Antibody substitutions against a Thermus DUF4388 protein

The target was a DUF4388 domain-containing protein from Thermus, possibly a single domain of it: MALFGSLDALPLEELLQLLAHKEGALEIWNLKDIPATTIYLKPGYIRSVDQGGRPLEALSAKATLQALLRARRGSFEFLPGAKPKHKVRLN

The starting binder was an antibody Fv: VH: QVQLQQSGTELMRPGASVKISCKAFGYDFTDYIINWMKQRPGQGLDWIGYIYPENGKTTNNRKFKGKATLTVDRSSSTAYMELSSLTSEDSAVYYCARSTELPHRLDYWGQGTLVTVSA VL: DIVLTQSPTYLAVSLGQRATISCRASESVTYDSVSLLHWYQQKPGQPPKLLIYRATNLASGIPARFSGSGSRTDFTLTINPVETDDVATYYCQQGLKSPLTFGSGTKLEIK

In silico complex, binder last:
């Protein structure tokens, strides 16, 4: 299930609920004061949070996710099955 | 690894029909649409249309109406394009490529299928 | 149909220098503040390869010396520095409206 839209129409919390059982890459950009971010999803959890093609460490990833949950503007695209090129995993 | 593998070179006579295949590997075939493009030697790219593997629905460039017919076989993860009533104008390399519907970038391409229609 | 006009048609650049390729759309290729303009590289005998998507995003595995800029109708692909591996034809493509359309191409050569 590929998706493309805006966070003002579908906030990240609702988007993550919709994608809760999916694997793929959620790209988010056009954000206020947050760099373009890619969330790599596995069924039931977030595998990694990447910026600039590189995974964020756990504290930065959590801070970024909290900021994204509050974001009311931004664009997103979900790419089914897309995987990071690295093996880093949160948790 | 995502890969689209196309059928081989076709040498055809005018008036014949040809069916080109595009087999998908390394991803869920129904998650992306399959696009088809035409490229004549030394020329640019023309978009022919795309097909949804989930339901077989197509969107076609009017320039190719009546020329190209797009189909899928979900059980073999294969897309097909049939070109009918071939003329020398149909001599080209044909590509399949996958995308989403929007923003419609073509992220993985097949290797191309050369079709030559002799006079 | 959205017409994409690329310039120049042929571009000769010295090794190590900057190449700039322009793509102009006959109408805005923006959807909800997102530029639906993509760039491809094609070498002889090969299919096109995605370089830049949504005007500015570098595709996976593409060297950082490639970059994209622009919005609405005016877009630029920049290669800096140019290397011998970059000899190819470059195409822009809009993803906003059917029929999908490509620019006519820019052939990059090393002088």
């Amino acid at each position: 299930m590929a998706l493309f839209g805006s966070l003002d129409a579908l906030p990240l919390e609702e988007l993550l609920q919709l994608l809760a059982h999916k694997e793929g890459a959620l790209e988010i950009w056009n954000l206020k004061d947050i760099p373009a971010t890619t969330i790599y999803l596995k069924p039931g959890y977030i595998r990694s949070v990447d910026q600039g093609g590189r995974p964020l460490e756990a504290l930065s990833a959590k801070a970024t996710l909290q900021a994204l949950l509050r974001a009311r503007r931004g664009s997103f695209e979900f790419l089914p099955g897309a995987k990071p090129k690295h093996k880093v995993r949160l948790n | 690894q995502v890969q689209l593998q196309q059928s081989g070179t076709e040498l055809m006579r005018p008036g014949a029909s040809v069916k080109i295949s595009c087999k998908a590997f390394g991803y869920d075939f129904t998650d992306y649409i399959i696009n088809w493009m035409k490229q004549r030697p030394g020329q640019g790219l023309d978009w022919i249309g795309y097909i949804y593997p989930e339901n077989g629905k197509t969107t076609n460039n009017r320039k190719f109406k009546g020329k190209a017919t797009l189909t899928v076989d979900r059980s073999s993860s294969t897309a097909y394009m049939e070109l009918s009533s071939l003329t020398s104008e149909d001599s080209a390399v044909y590509y399949c490529a996958r995308s989403t519907e929007l923003p419609h970038r073509l992220d993985y391409w097949g290797q191309g299928t050369l079709v030559t229609v002799s006079a | 149909d959205i017409v994409l006009t690329q310039s120049p048609t042929y571009l000769a650049v010295s090794l190590g220098q900057r190449a700039t390729i322009s793509c102009r759309a006959s109408e805005s290729v923006t959807y909800d503040s997102v530029s639906l303009l993509h760039w491809y590289q094609q070498k002889p005998g090969q299919p096109p390869k995605l370089l830049i998507y949504r005007a500015t995003n570098l595709a996976s595995g593409i060297p950082a010396r490639f970059s994209g800029s622009g919005s609405r109708t005016d877009f630029t692909l920049t290669i800096n520095p140019v290397e011998t591996d970059d000899v190819a034809t470059y195409y822009c493509q809009q993803g906003l409206k059917s029929p999908l359309t490509f620019g006519s191409g820019t052939k990059l050569e090393i002088k």

The site combined strand residues F4, E27, W29, E77, L79 and P80 with loop residues M1, A2 and K85, offering aromatic and aliphatic surface beside acidic side chains. CDR-H1 lay against M1 and P80, CDR-H3 against A2, F4, E77 and L79, and the light chain against F4, E27, W29, E77 and K85. Antibody residues are labelled VH or VL and numbered sequentially along each chain, and unlabelled residues belong to the target.

All structures and binding outcomes here were computed, and none was measured. Each round was compared with the baseline, the best design up to that point.

Round 1 made VL N57F in CDR-L2, where the asparagine had no steady contact with the target. The variant outperformed the starting design in silico and became the baseline. The phenylalanine packed on W29, and VH R105 gained a salt bridge with E27. An aromatic ring is well suited to covering a tryptophan, so the gain probably came from turning an idle polar position into a packing one, perhaps helped by the added charge pairing.

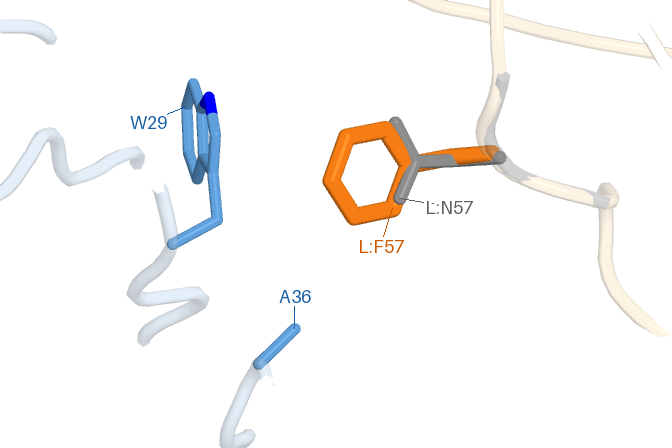
VL N57F beside target W29 and A36, with the old side chain in gray, the new one in orange and target residues in blue. In every panel, a dashed line is a polar contact in that particular model; only those that persist from model to model count as bonds in the text.

Round 2 tried VH P103T in CDR-H3, where the proline packed on E77. Predicted binding was about the same, and the proline stayed. Threonine packed on both F4 and E77 and hydrogen bonded to E77, while VH E101 came to rest on A2. However, VH D31 lost its hydrogen bond to the M1 backbone, VH T100 left A2, and VL Y31 left F4. The gains and losses may simply have cancelled.

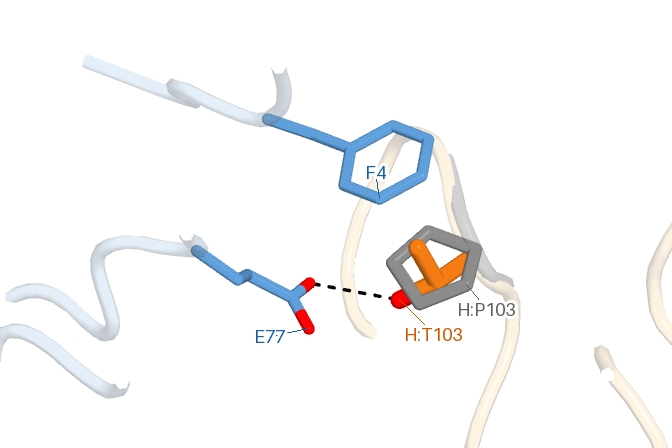
VH P103T with target F4 and E77.

In round 3, VH R105L replaced the CDR-H3 arginine that formed salt bridges with E27 and E77 and packed on L79. The predicted effect was strongly negative, and the variant was dropped. No reliable pose emerged, so its contacts could not be read. Leucine might still pack against L79, but it offers nothing to the carboxylates. Since this was the only substitution, it suggested that the long, charged side chain anchored the interface.

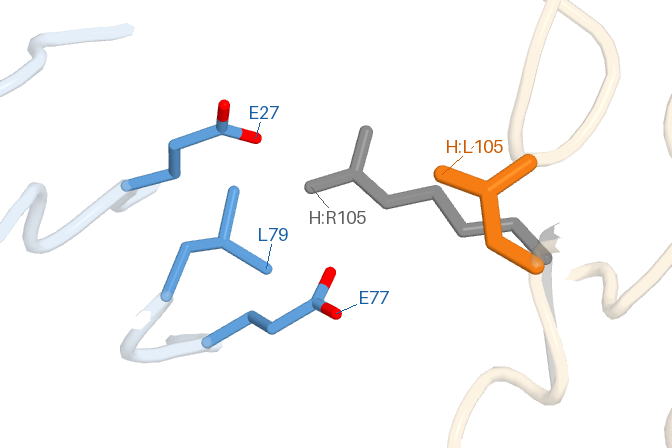
VH R105L laid onto the earlier design's pose, with target E27, E77 and L79.

Round 4 combined VH T100N and VH P103F in CDR-H3 with VL L100F in CDR-L3. The threonine had packed on A2 and the proline on E77, while the leucine had no steady target contact. This design was expected to be a much weaker binder and was not kept. It could not be placed confidently on the target. A phenyl ring at VH 103 may have been too bulky beside E77, although either of the other substitutions could have been responsible.

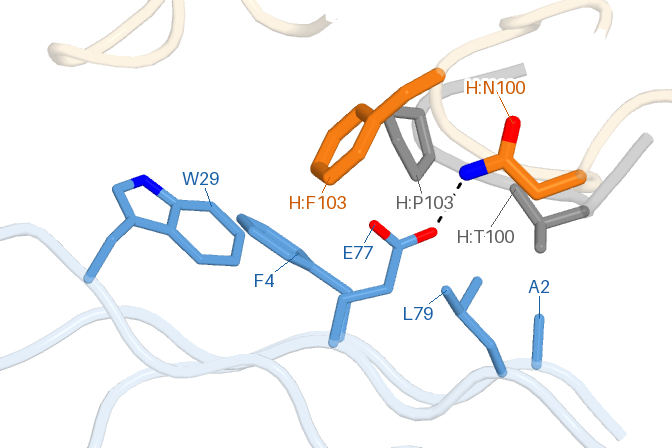
VH P103F and VH T100N with target A2, F4, W29, E77 and L79.

Round 5 brought together VL S33G, VL F57E and VL L96S. The CDR-L1 serine had made a backbone hydrogen bond to N30, the phenylalanine had packed on W29, and the CDR-L3 leucine had made no lasting contact. The variant underperformed by a wide margin in silico, leaving the baseline in place. Glycine only grazed N30, and neither the glutamate nor the new serine engaged the target, though VH Y52 now packed on M1. Losing the ring on W29 was a plausible cause, consistent with round 1, but a more flexible CDR-L1 or the change in CDR-L3 could also have contributed.

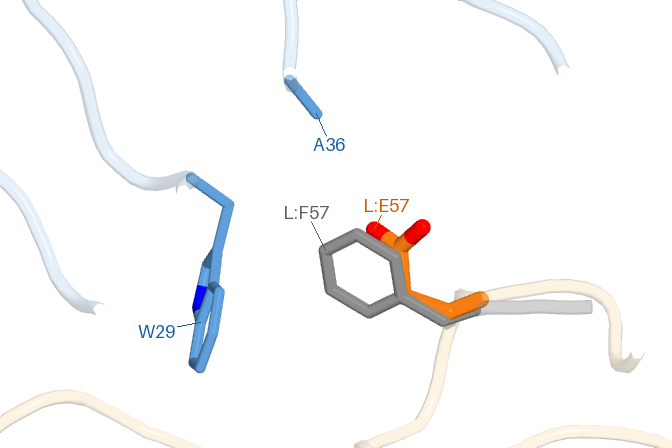
VL F57E with target W29 and A36.

Round 6 tested VL Y31K in CDR-L1, replacing a tyrosine that packed on F4. The predicted effect was roughly neutral, and the substitution was not adopted. Lysine found no steady partner, but VH P103 picked up packing on F4 and VH T100 formed a hydrogen bond to E77. The tyrosine seemed dispensable, perhaps because CDR-H3 made up for its absence.

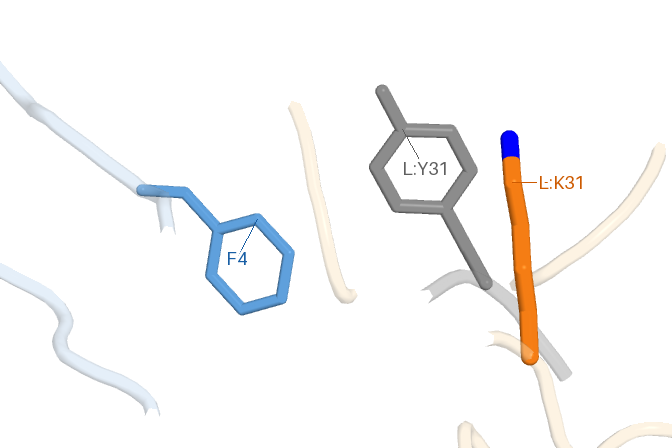
VL Y31K with target F4.

Round 7 made VH P103L, VL S33D and VL F57D, at positions that had respectively packed on E77, bonded to N30 through the backbone, and packed on W29. The design was predicted to bind far worse and was set aside. Its binding mode was too uncertain to interpret. As in round 5, an acid had replaced the ring on W29, and adding carboxylates near a site containing E27 and E77 may have been unfavorable. The larger side chain at VH 103 was another candidate, and this round could not separate them.

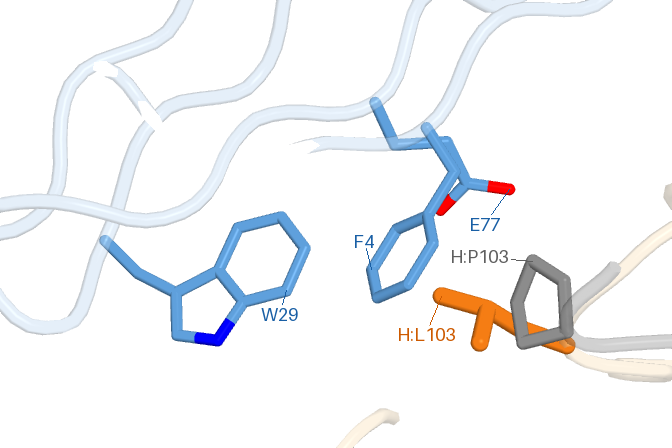
VH P103L with target F4, W29 and E77.

Round 8 returned to VH P103T, now with VL A59Y and VL S60W in CDR-L2. The proline had packed on E77, the alanine had no steady contact, and the serine only brushed K85. The predicted effect was positive, and all three substitutions entered the baseline. Threonine again packed on F4 and E77 and hydrogen bonded to E77. The tryptophan packed on K85, whereas the new tyrosine made no steady contact. VH T100 shifted from A2 to E77, and VL Y31 left F4.

Because VH P103T alone had been neutral, the CDR-L2 pair probably mattered, by itself or together with the threonine. An indole is a good surface for the long side chain of a lysine, which made VL S60W an attractive explanation, though it was never tested alone.

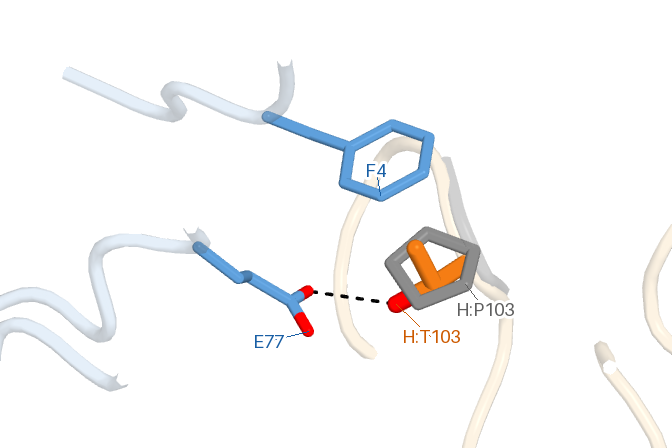
VH P103T with target F4 and E77.

Round 9 repeated VL Y31K on this baseline, in which the tyrosine no longer had a steady target contact. The variant performed about as well in silico, and the tyrosine was retained. Lysine did not engage the target either. Exchanging one unengaged side chain for another apparently mattered little.

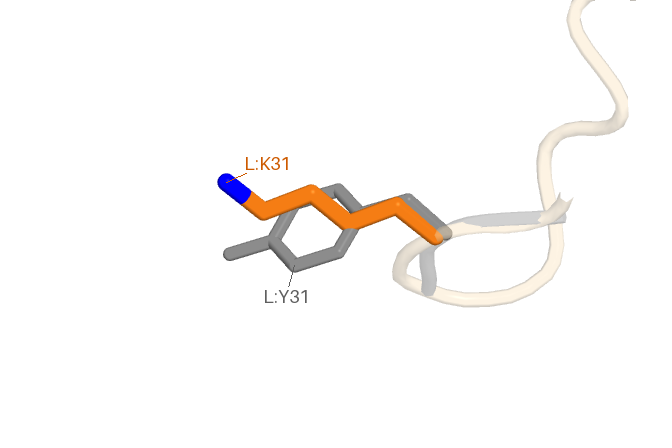
VL Y31K, with no target residue close enough to be drawn.

Round 10 introduced VH R105P, VH Y108R and VL R54Y. Both original arginines had formed salt bridges with E27 and E77, with VH R105 also packing on L79 and VL R54, in CDR-L2, on W29. The CDR-H3 tyrosine had made only glancing contact with K85. Predicted binding was far worse, and the baseline stood. No dependable complex was obtained. Stripping the positive charges from the acidic pair was the likeliest cause, and an arginine at VH 108 evidently did not compensate. Proline may also have distorted CDR-H3.

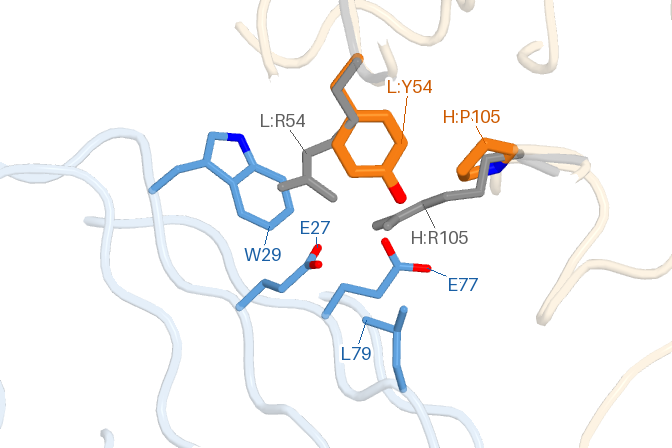
VL R54Y and VH R105P laid onto the earlier design's pose, with target E27, W29, E77 and L79.

Round 11 made VH L102M, VH R105S and VL R54N, replacing a CDR-H3 leucine that packed on F4 along with the same arginines that paired with E27 and E77. This variant also fell far short of the baseline in silico and was discarded. Its position on the target was unresolved. Serine and asparagine can hydrogen bond, but they probably lacked the reach and charge needed here. Since losing VH R105 alone had been so costly in round 3, little could be concluded about the other two substitutions.

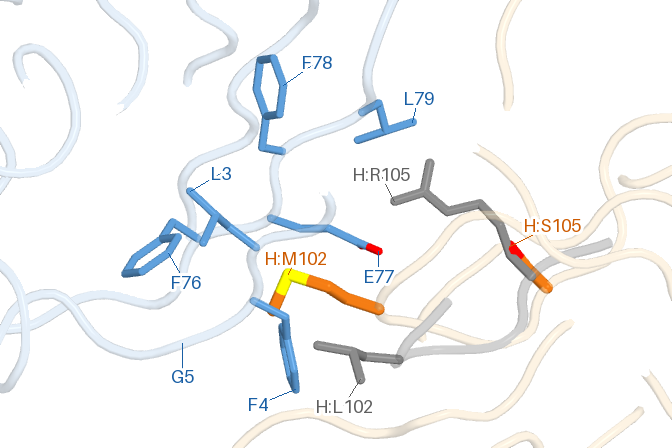
VH R105S and VH L102M laid onto the earlier design's pose, with target residues including F4, E77 and L79.

Round 12 combined VH E54S in CDR-H2 with VL Y31K and VL D32I in CDR-L1. None of the old residues had a steady target contact in the baseline. The design was expected to be a stronger binder, and all three substitutions were carried forward. Isoleucine packed on F4 and G5, and the lysine now packed on F4 as well, while the serine remained unengaged.

A branched hydrocarbon suits a phenyl ring and the open surface at a glycine better than aspartate does, so the isoleucine may have drawn CDR-L1 onto this strand. Removing acidic residues may also have eased the approach to E27 and E77. VL Y31K had twice been neutral alone, so any benefit from it presumably depended on its companions.

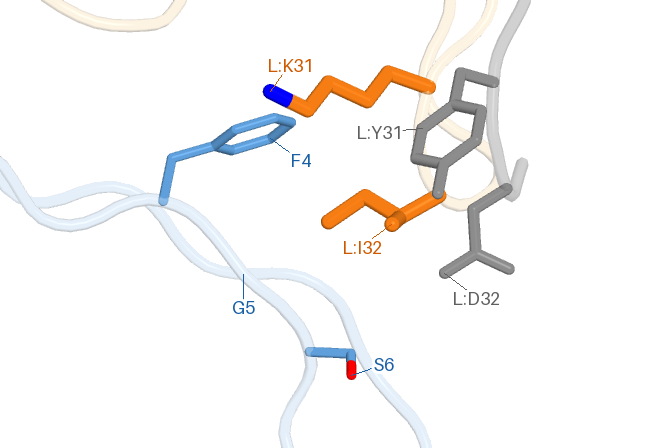
VL D32I and VL Y31K with target F4, G5 and S6.

Round 13 tried VH T103W, VH R105N and VL S33Q. The threonine had packed on F4 and E77 and hydrogen bonded to E77, the arginine had paired with E27 and E77 and packed on L79, and the serine backbone had bonded to N30. The predicted effect was heavily negative, and nothing was kept. The modelling gave no trustworthy pose. Loss of VH R105 could have been enough to explain this, although tryptophan also removed the threonine hydroxyl and may have crowded the interface.

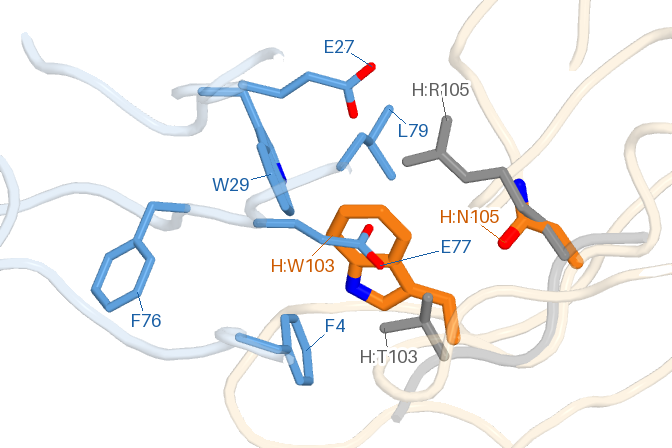
VH T103W and VH R105N laid onto the earlier design's pose, with target residues including F4, E27, W29, E77 and L79.

Round 14 made VH Y32V in CDR-H1, where the tyrosine packed on P80 and hydrogen bonded to its backbone. The variant was predicted to bind much worse, so the tyrosine stayed. No convincing arrangement of the complex was found. Aromatic rings pack well against proline, and valine has neither the ring nor the hydroxyl. This lone substitution pointed to another anchor, without showing which feature of the tyrosine mattered more.

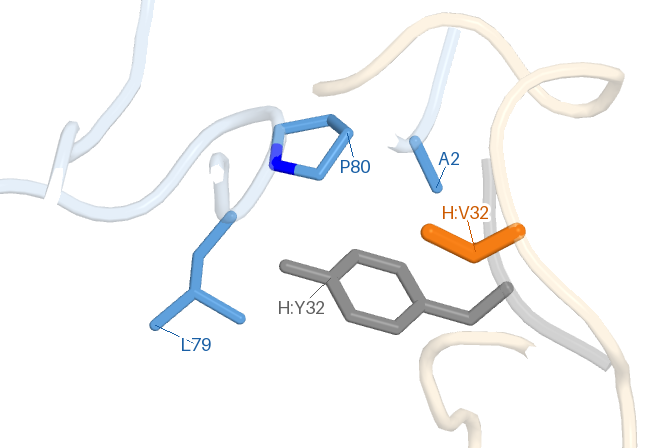
VH Y32V with target A2, L79 and P80.

Round 15 tested VL Y53R at a framework position where the tyrosine by then only skimmed E27. It underperformed in silico and was not retained. The arginine did form a salt bridge with E27, so the contacts alone did not explain the result. With VH R105 and VL R54 already paired to that glutamate, another arginine may have crowded like charges together, or the tyrosine may have supported the neighboring loops.

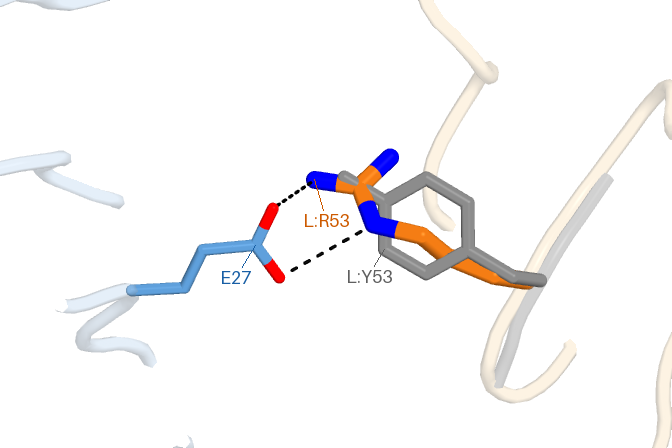
VL Y53R with target E27.

The best design was the one from round 12, carrying VH E54S and P103T and VL Y31K, D32I, N57F, A59Y and S60W. It was predicted to bind far better than the starting antibody, and its interface was modelled with confidence.

Its sequence was: VH: QVQLQQSGTELMRPGASVKISCKAFGYDFTDYIINWMKQRPGQGLDWIGYIYPSNGKTTNNRKFKGKATLTVDRSSSTAYMELSSLTSEDSAVYYCARSTELTHRLDYWGQGTLVTVSA VL: DIVLTQSPTYLAVSLGQRATISCRASESVTKISVSLLHWYQQKPGQPPKLLIYRATFLYWGIPARFSGSGSRTDFTLTINPVETDDVATYYCQQGLKSPLTFGSGTKLEIK

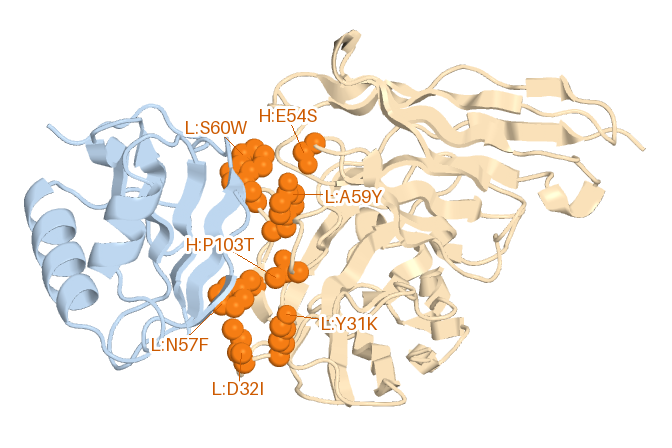
The whole final complex, with the target in pale blue, the binder in pale orange and side chains that differ from the start as orange spheres.

Overall, the predictions favored a charged center surrounded by aromatic and aliphatic packing. The clearest requirements were arginine at VH 105, reaching E27, E77 and L79, and tyrosine at VH 32 against P80. Arginine at VL 54 also paired with both glutamates and packed on W29, although it was never replaced alone. W29 favored an aromatic partner at VL 57, next to the packing supplied by VL V34. Around F4, the best design used VH L102, VL V34, VL K31 and VL I32, with a compact threonine at VH 103 that also bonded to E77. It placed tryptophan at VL 60 against K85 and kept the VL S33 backbone bonded to N30. The gains involving VL 32 and VL 60 came only in combinations.

The predictions argued against removing either anchor and against adding an arginine at VL 53, despite its salt bridge. More tentatively, since these changes never came alone, they disfavored acids at VL 57, large hydrophobic side chains at VH 103 and replacement of VL S33. The favored approach was to preserve the existing charge pairing and add packing from nearby positions that had little or no contact with the target.